Researcher: Which surface of YlxG, the uncharacterized FlaA locus protein from Bacillus subtilis, does this minibinder cover?

Target: MTSISSEYKLPEKTNTVSTNNSSLGKDEFLKILMTQVQNQDPLNPIDDKEFISQMATFSSLEQMMNLNTTMTQFVENQDPFTTYVDWMGKEVSWTDGKSATDKTGTVSSVKHFKGNYYLVLDDGTEISPANVMSVGQSSK

Starting binder: SNPAALVAEIGGRRYFVVQVGDELRVFRTSLPGAGERALAALRRLAERALREHPSDFTREEVDATIRRFERLVREEERRLRAQ

Structure prediction before any mutation:
Amino acid sequence: MTSISSEYKLPEKTNTVSTNNSSLGKDEFLKILMTQVQNQDPLNPIDDKEFISQMATFSSLEQMMNLNTTMTQFVENQDPFTTYVDWMGKEVSWTDGKSATDKTGTVSSVKHFKGNYYLVLDDGTEISPANVMSVGQSSK
Amino acid sequence: SNPAALVAEIGGRRYFVVQVGDELRVFRTSLPGAGERALAALRRLAERALREHPSDFTREEVDATIRRFERLVREEERRLRAQ
């Protein structure tokens, strides 16, 4: 039994009318949690680590709850997150302000750090999205 | 404060999501090398966190998170091949 699911929103199905409200955030949360639970490795069960497995399960649930909250906040706040993650796999052109020609690179991941977004390119270069001149229709 | 890594589905697309401390990294699972890059990011950020914030992170939890995420990456890569 995961403490997230049983503790979070389904405790009193019989006496509450909140079972069908706030479904958007709950649906996203349930998908993330179910994916993590389903991806436990059933091919190699760990029998002699039952104590360690229980401790790891609690830590994993806390990790998933915190991260799920962060992702939910990005969606609810109309954060530019969805725009930048859509750029992954696309080539961008960008400038450092001094080059005669724009630089190019393929976005491999998105980074968020202390309220700021960065695009991380295939070569590891981190750029501000504000410096991007074009996306996906690159001069290449 | 503990490292976190998971697979998320948002808007019909799937992402590896890694968070250690104040840094969050997001990788689209369908792109070549995404799993390898997400794992490398998790390892790098977690080792840095153990060095810089030893009161907030333990080796045992970091290692368990990394091993669990390795399994998630393998399973997601199988899912992508099988569709």

Modeller: It covers a largely hydrophobic helical patch, including target Leu67, Met71, Phe81 and Val85, and a neighbouring strand. The binder's third strand pairs with that strand through backbone hydrogen bonds to target Val110 and His112. All structures here are computed, so every effect on binding is a prediction rather than a measurement. Each round changes the best binder so far, called the reference.

Researcher: What comes of changing proline 3 to leucine and aspartate 22 to glutamate?

Modeller: The pair ranks slightly lower, so the start remains the reference. Leu3 gains a backbone hydrogen bond to target Gln63, and Glu22 lies against target Phe113 and Lys114 as aspartate did. The binder shifts and its Arg13 loses a salt bridge to target Asp86, which may explain the dip.

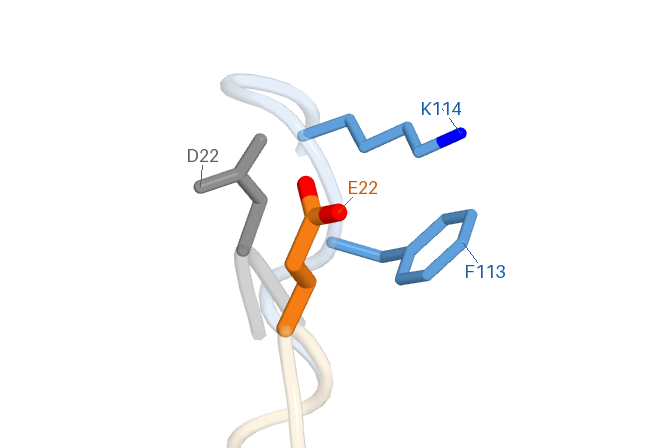
Aspartate 22 to glutamate, with the old side chain gray, the new one orange, and target Phe113 and Lys114 blue. The close-ups each come from a single predicted structure, whose polar contacts are dashed; only those that persist from model to model count as bonds in the text.

Researcher: And arginine 68 to histidine with leucine 72 to tyrosine, in the second helix?

Modeller: That scores below the reference and is dropped. Both old residues only grazed the target, whereas His68 meets its Thr57 and Tyr72 its Gln40 and Met64. However, the binder moves, and its third strand loses target Phe74 and Val120, perhaps outweighing those gains.

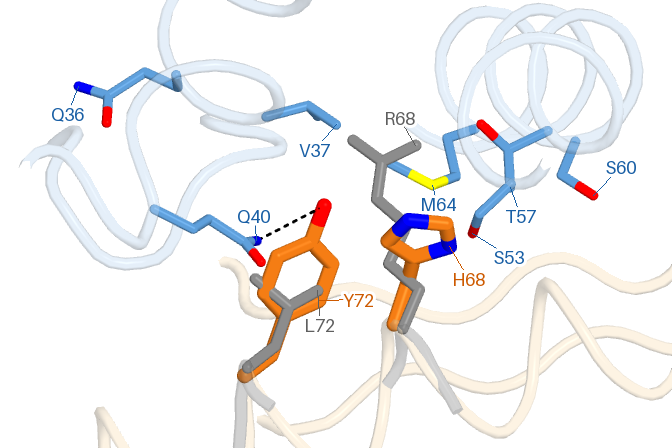
Arginine 68 to histidine and leucine 72 to tyrosine, with target Gln40, Thr57 and Met64.

Researcher: How about phenylalanine 27 to tyrosine with arginine 71 to isoleucine?

Modeller: It ranks about level, and neither is kept. Tyr27 retains the contact with target Ser109. Where arginine brushed target Ile46, Ile71 rests against target Gln40, Asp47 and Phe51. The pose shifts and Arg13 again loses its salt bridge, so gains and losses may cancel.

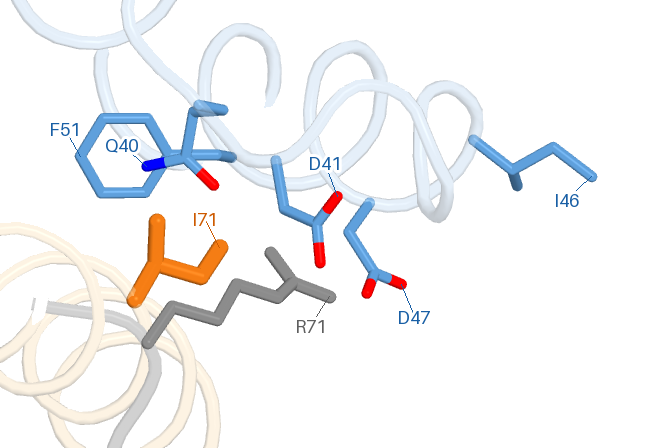
Arginine 71 to isoleucine, with target Gln40, Ile46, Asp47 and Phe51.

Researcher: What does valine 26 to alanine do in the third strand?

Modeller: It scores above the start and becomes the reference. Alanine keeps valine's contact with target Phe81 and its backbone bond to target Val110. The binder resettles, bringing Leu6 to target Asn68 and Ile10 to target Val75, though Leu24 loses some packing. Valine usually suits strands, but a smaller side chain may let this sheet seat better.

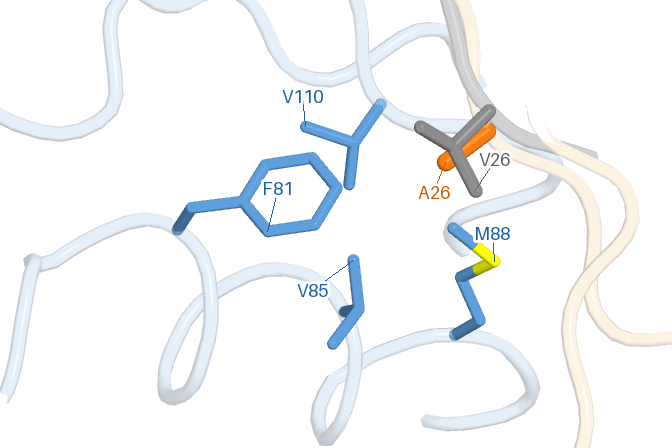
Valine 26 to alanine, with target Phe81, Val85, Met88 and Val110.

Researcher: Next, leucine 24 to isoleucine with aspartate 56 to glutamate?

Modeller: The ranking hardly moves, so the reference stands. Residue 24 trades target Phe81 for Met71 and Phe74, apparently an even hydrophobic exchange, and keeps its backbone bond to target His112. Neither acid at binder position 56 makes a steady contact.

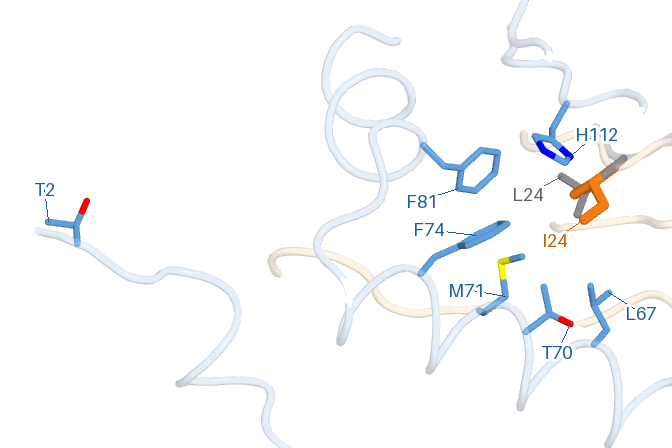
Leucine 24 to isoleucine, with target Met71, Phe74, Phe81 and His112.

Researcher: What about leucine 6 to methionine and arginine 25 to glutamate?

Modeller: They score alongside the reference and are set aside. In the first strand, Met6 keeps target Leu67 and Asn68 but loses Met64. Like arginine, Glu25 hydrogen-bonds to target Ser109 and lies against target Lys111. An acid beside lysine looks attractive, but it forms no salt bridge here.

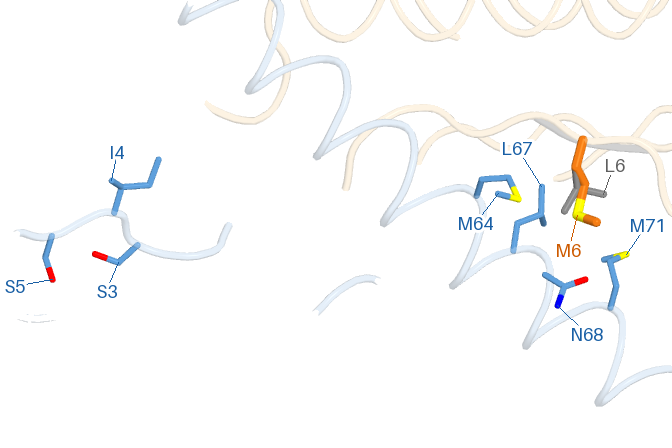
Leucine 6 to methionine, with target Met64, Leu67, Asn68 and Met71.

Researcher: And leucine 6 to phenylalanine with glutamine 19 to alanine?

Modeller: That ranks far lower and is discarded. Leu6 sat against target Met64, Leu67 and Asn68, while Gln19, in the second strand, skimmed that same Leu67. The variant cannot be placed reliably, so its contacts offer no explanation. A rigid ring might crowd the target helix, but neither change is isolated.

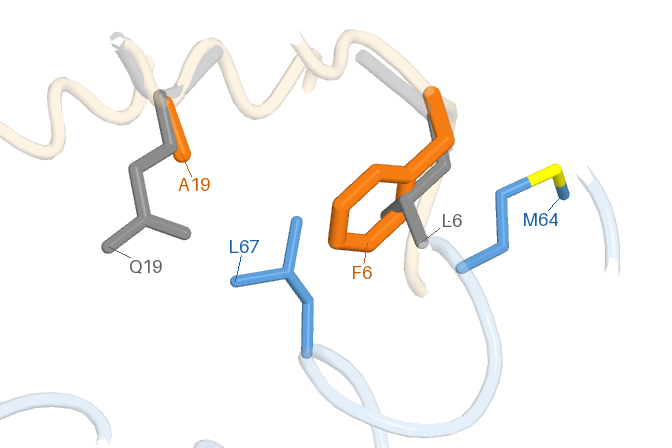
Leucine 6 to phenylalanine and glutamine 19 to alanine, with the old binder overlaid on the new pose beside target Met64 and Leu67.

Researcher: How does phenylalanine 27 to tryptophan fare?

Modeller: It scores slightly below the reference, so phenylalanine stays. The larger ring still meets target Ser109 and finds no new partner. Elsewhere, binder Arg71 approaches target Lys9, and those like charges may contribute to the small cost.

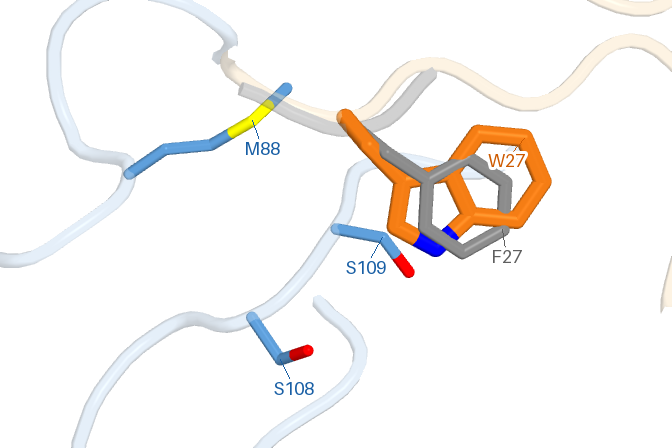
Phenylalanine 27 to tryptophan, with target Met88, Ser108 and Ser109.

Researcher: What about arginine 68 to histidine alone?

Modeller: It ranks about the same and is not adopted. Histidine keeps target Met64 but gives up arginine's packing on target Ser60 and Leu61 and its hydrogen bond to that serine. Binder Asn2 bonds to the serine instead, possibly compensating. This hints that the second round's loss involved Tyr72, although the reference differed.

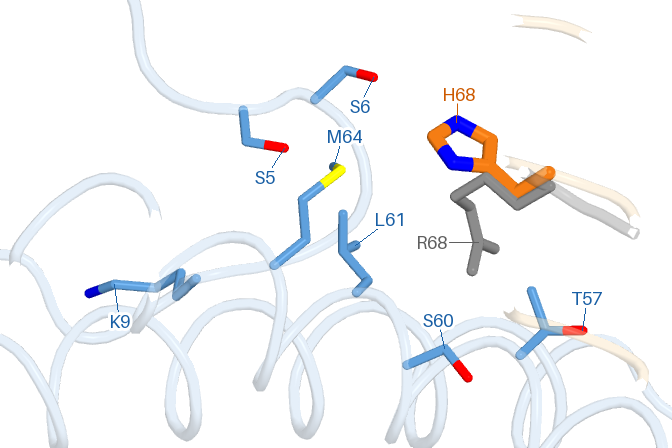
Arginine 68 to histidine, with target Ser60, Leu61 and Met64.

Researcher: And asparagine 2 to leucine with alanine 26 to valine?

Modeller: Together they rank lower, leaving the reference unchanged. Leucine cannot make asparagine's side-chain hydrogen bond to target Ser59. Val26 reaches target Val85 and Met88 as well as Phe81, but the binder shifts, losing Arg13's salt bridge and Tyr15's hydrogen bond to the target Val85 backbone. That fits valine being too bulky, though Leu2 may share the blame.

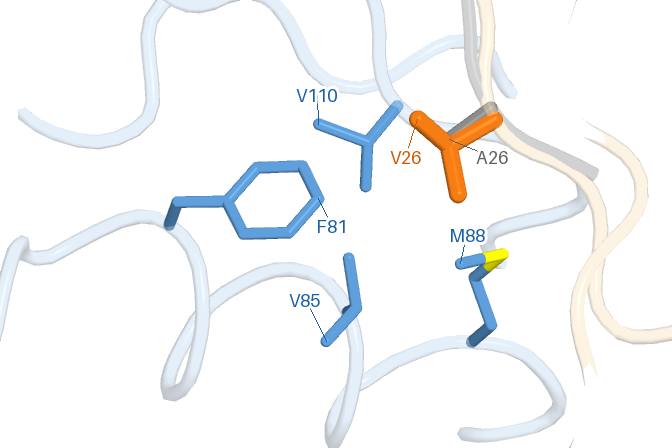
Alanine 26 to valine, with target Phe81, Val85, Met88 and Val110.

Researcher: What follows from glutamate 61 to leucine and alanine 64 to leucine, in the second helix?

Modeller: The design ranks higher, and both enter the reference. Leu61 gives up glutamate's hydrogen bond to target Ser59 but covers target Ala56, Ser59 and Ser60. Residue 64 moves from target Ala56 to Thr57, and as the pose adjusts, binder Phe57 settles against target Met55, Ala56 and Ser59. These mostly small target residues plausibly leave room for larger nonpolar partners, though neither leucine can be credited alone.

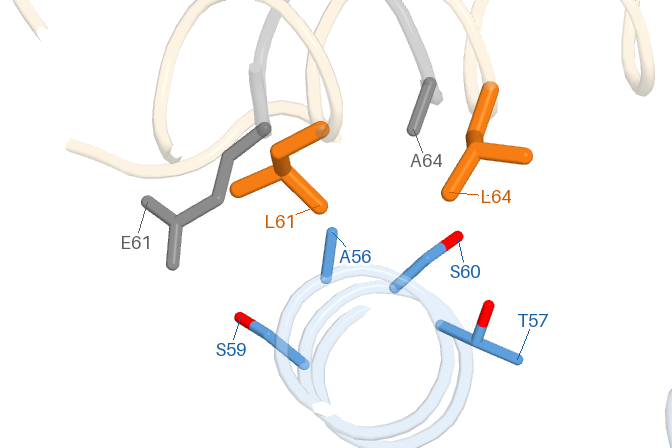
Glutamate 61 to leucine and alanine 64 to leucine, with target Ala56, Thr57, Ser59 and Ser60.

Researcher: On that reference, what does leucine 24 to isoleucine do alone?

Modeller: It scores roughly even, so leucine remains. The side chain switches from target Phe81 to Met71 while the backbone bond to target His112 holds. Either hydrophobic isomer seems to serve.

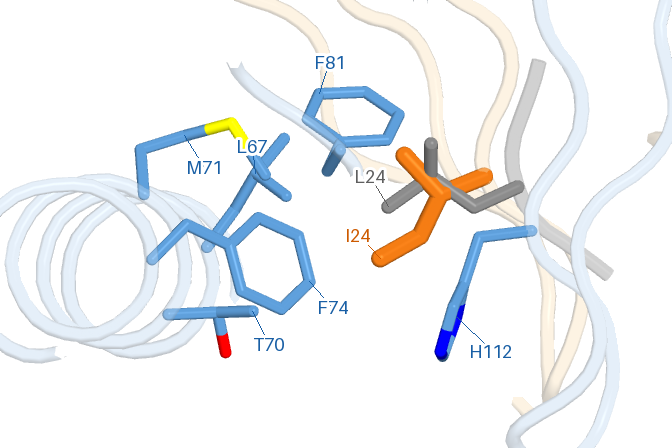
Leucine 24 to isoleucine, with target Leu67, Met71, Phe81 and His112.

Researcher: And glutamine 19 to methionine?

Modeller: The rank is essentially unchanged, and glutamine stays. Both side chains lean on target Leu67, so the amide seems dispensable. Binder Arg28 gains hydrogen bonds to the backbone of target Val85, Asp86 and Met88, without evident benefit.

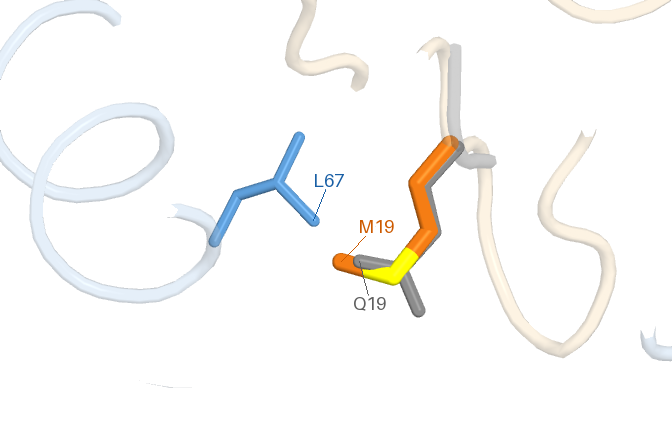
Glutamine 19 to methionine, with target Leu67.

Researcher: What about leucine 24 to isoleucine together with arginine 25 to glutamate?

Modeller: This scores slightly above the reference and replaces it. Ile24 leaves target Phe81 for Leu67 and Met71, preserving the strand pairing. Glu25 keeps arginine's contacts with target Ser109 and Lys111 and adds packing against the serine. Isoleucine alone was neutral, so removing a positive charge near the lysine may tip the balance. Glutamate brought no gain alongside Met6, however, so any benefit seems to depend on context.

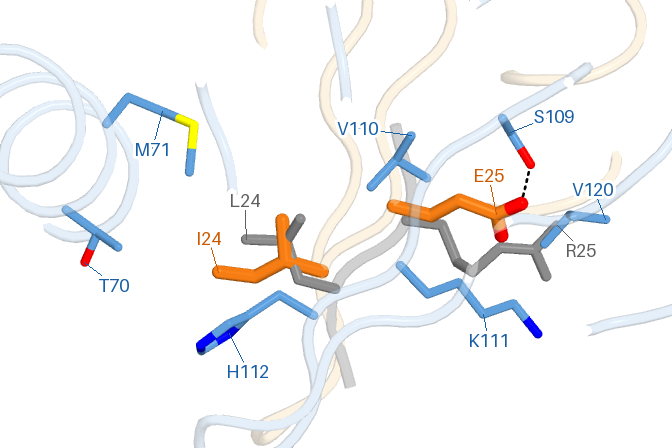
Leucine 24 to isoleucine and arginine 25 to glutamate, with target Met71, Ser109, Lys111 and His112.

Researcher: And leucine 6 to methionine with phenylalanine 27 to asparagine?

Modeller: That ranks slightly lower and is not kept. Met6 holds leucine's contacts with target Leu67 and Asn68, but Asn27 only skims target Ser109, where the ring had rested, and binder Glu25 loses its hydrogen bond there. Losing the ring is the likelier cause, though it is not isolated.

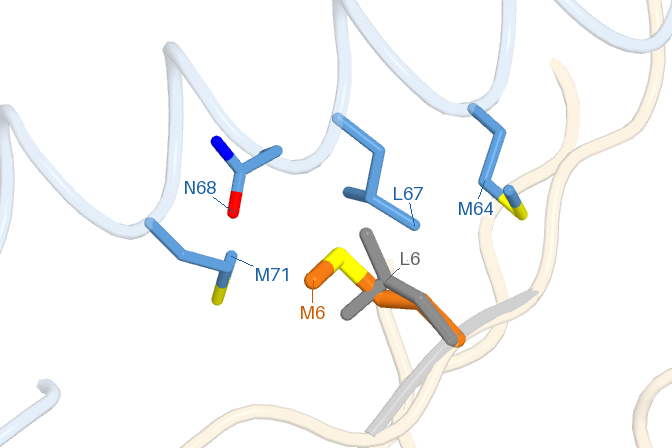
Leucine 6 to methionine, with target Met64, Leu67, Asn68 and Met71.

Researcher: Which design is best overall?

Modeller: The one combining valine 26 to alanine, glutamate 61 to leucine, alanine 64 to leucine, leucine 24 to isoleucine and arginine 25 to glutamate. It ranks far higher than the start, and its interface is confidently predicted.

Final binder: SNPAALVAEIGGRRYFVVQVGDEIEAFRTSLPGAGERALAALRRLAERALREHPSDFTRELVDLTIRRFERLVREEERRLRAQ

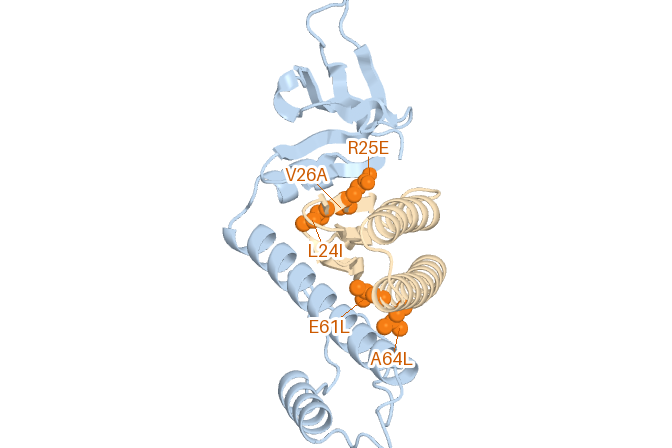
The final complex, with the target pale blue, the binder pale orange, and side chains that differ from the start as orange spheres.

Researcher: So what does this target want from a binder?

Modeller: The predictions favor a strand whose backbone, at binder positions 24 and 26, pairs with target His112 and Val110. They prefer small alanine at 26 and, narrowly, isoleucine at 24 with glutamate at 25. Nonpolar binder Leu6, Ile10 and Val17 cover the helical patch, while Arg13, Tyr15 and Arg28 supply polar contacts around target Val85 and Asp86. On the binder's second helix, leucines at 61 and 64 join Phe57 to cover the target from Met55 to Ser60.

The predictions argue against valine at binder position 26 and, mildly, tryptophan at 27, where phenylalanine suffices. Leu2, Phe6, Ala19, Asn27 and Tyr72 also warrant caution, though each appears only in a paired change. Added contacts are no guarantee of better predicted binding, especially when they shift the sheet away from partners it already has.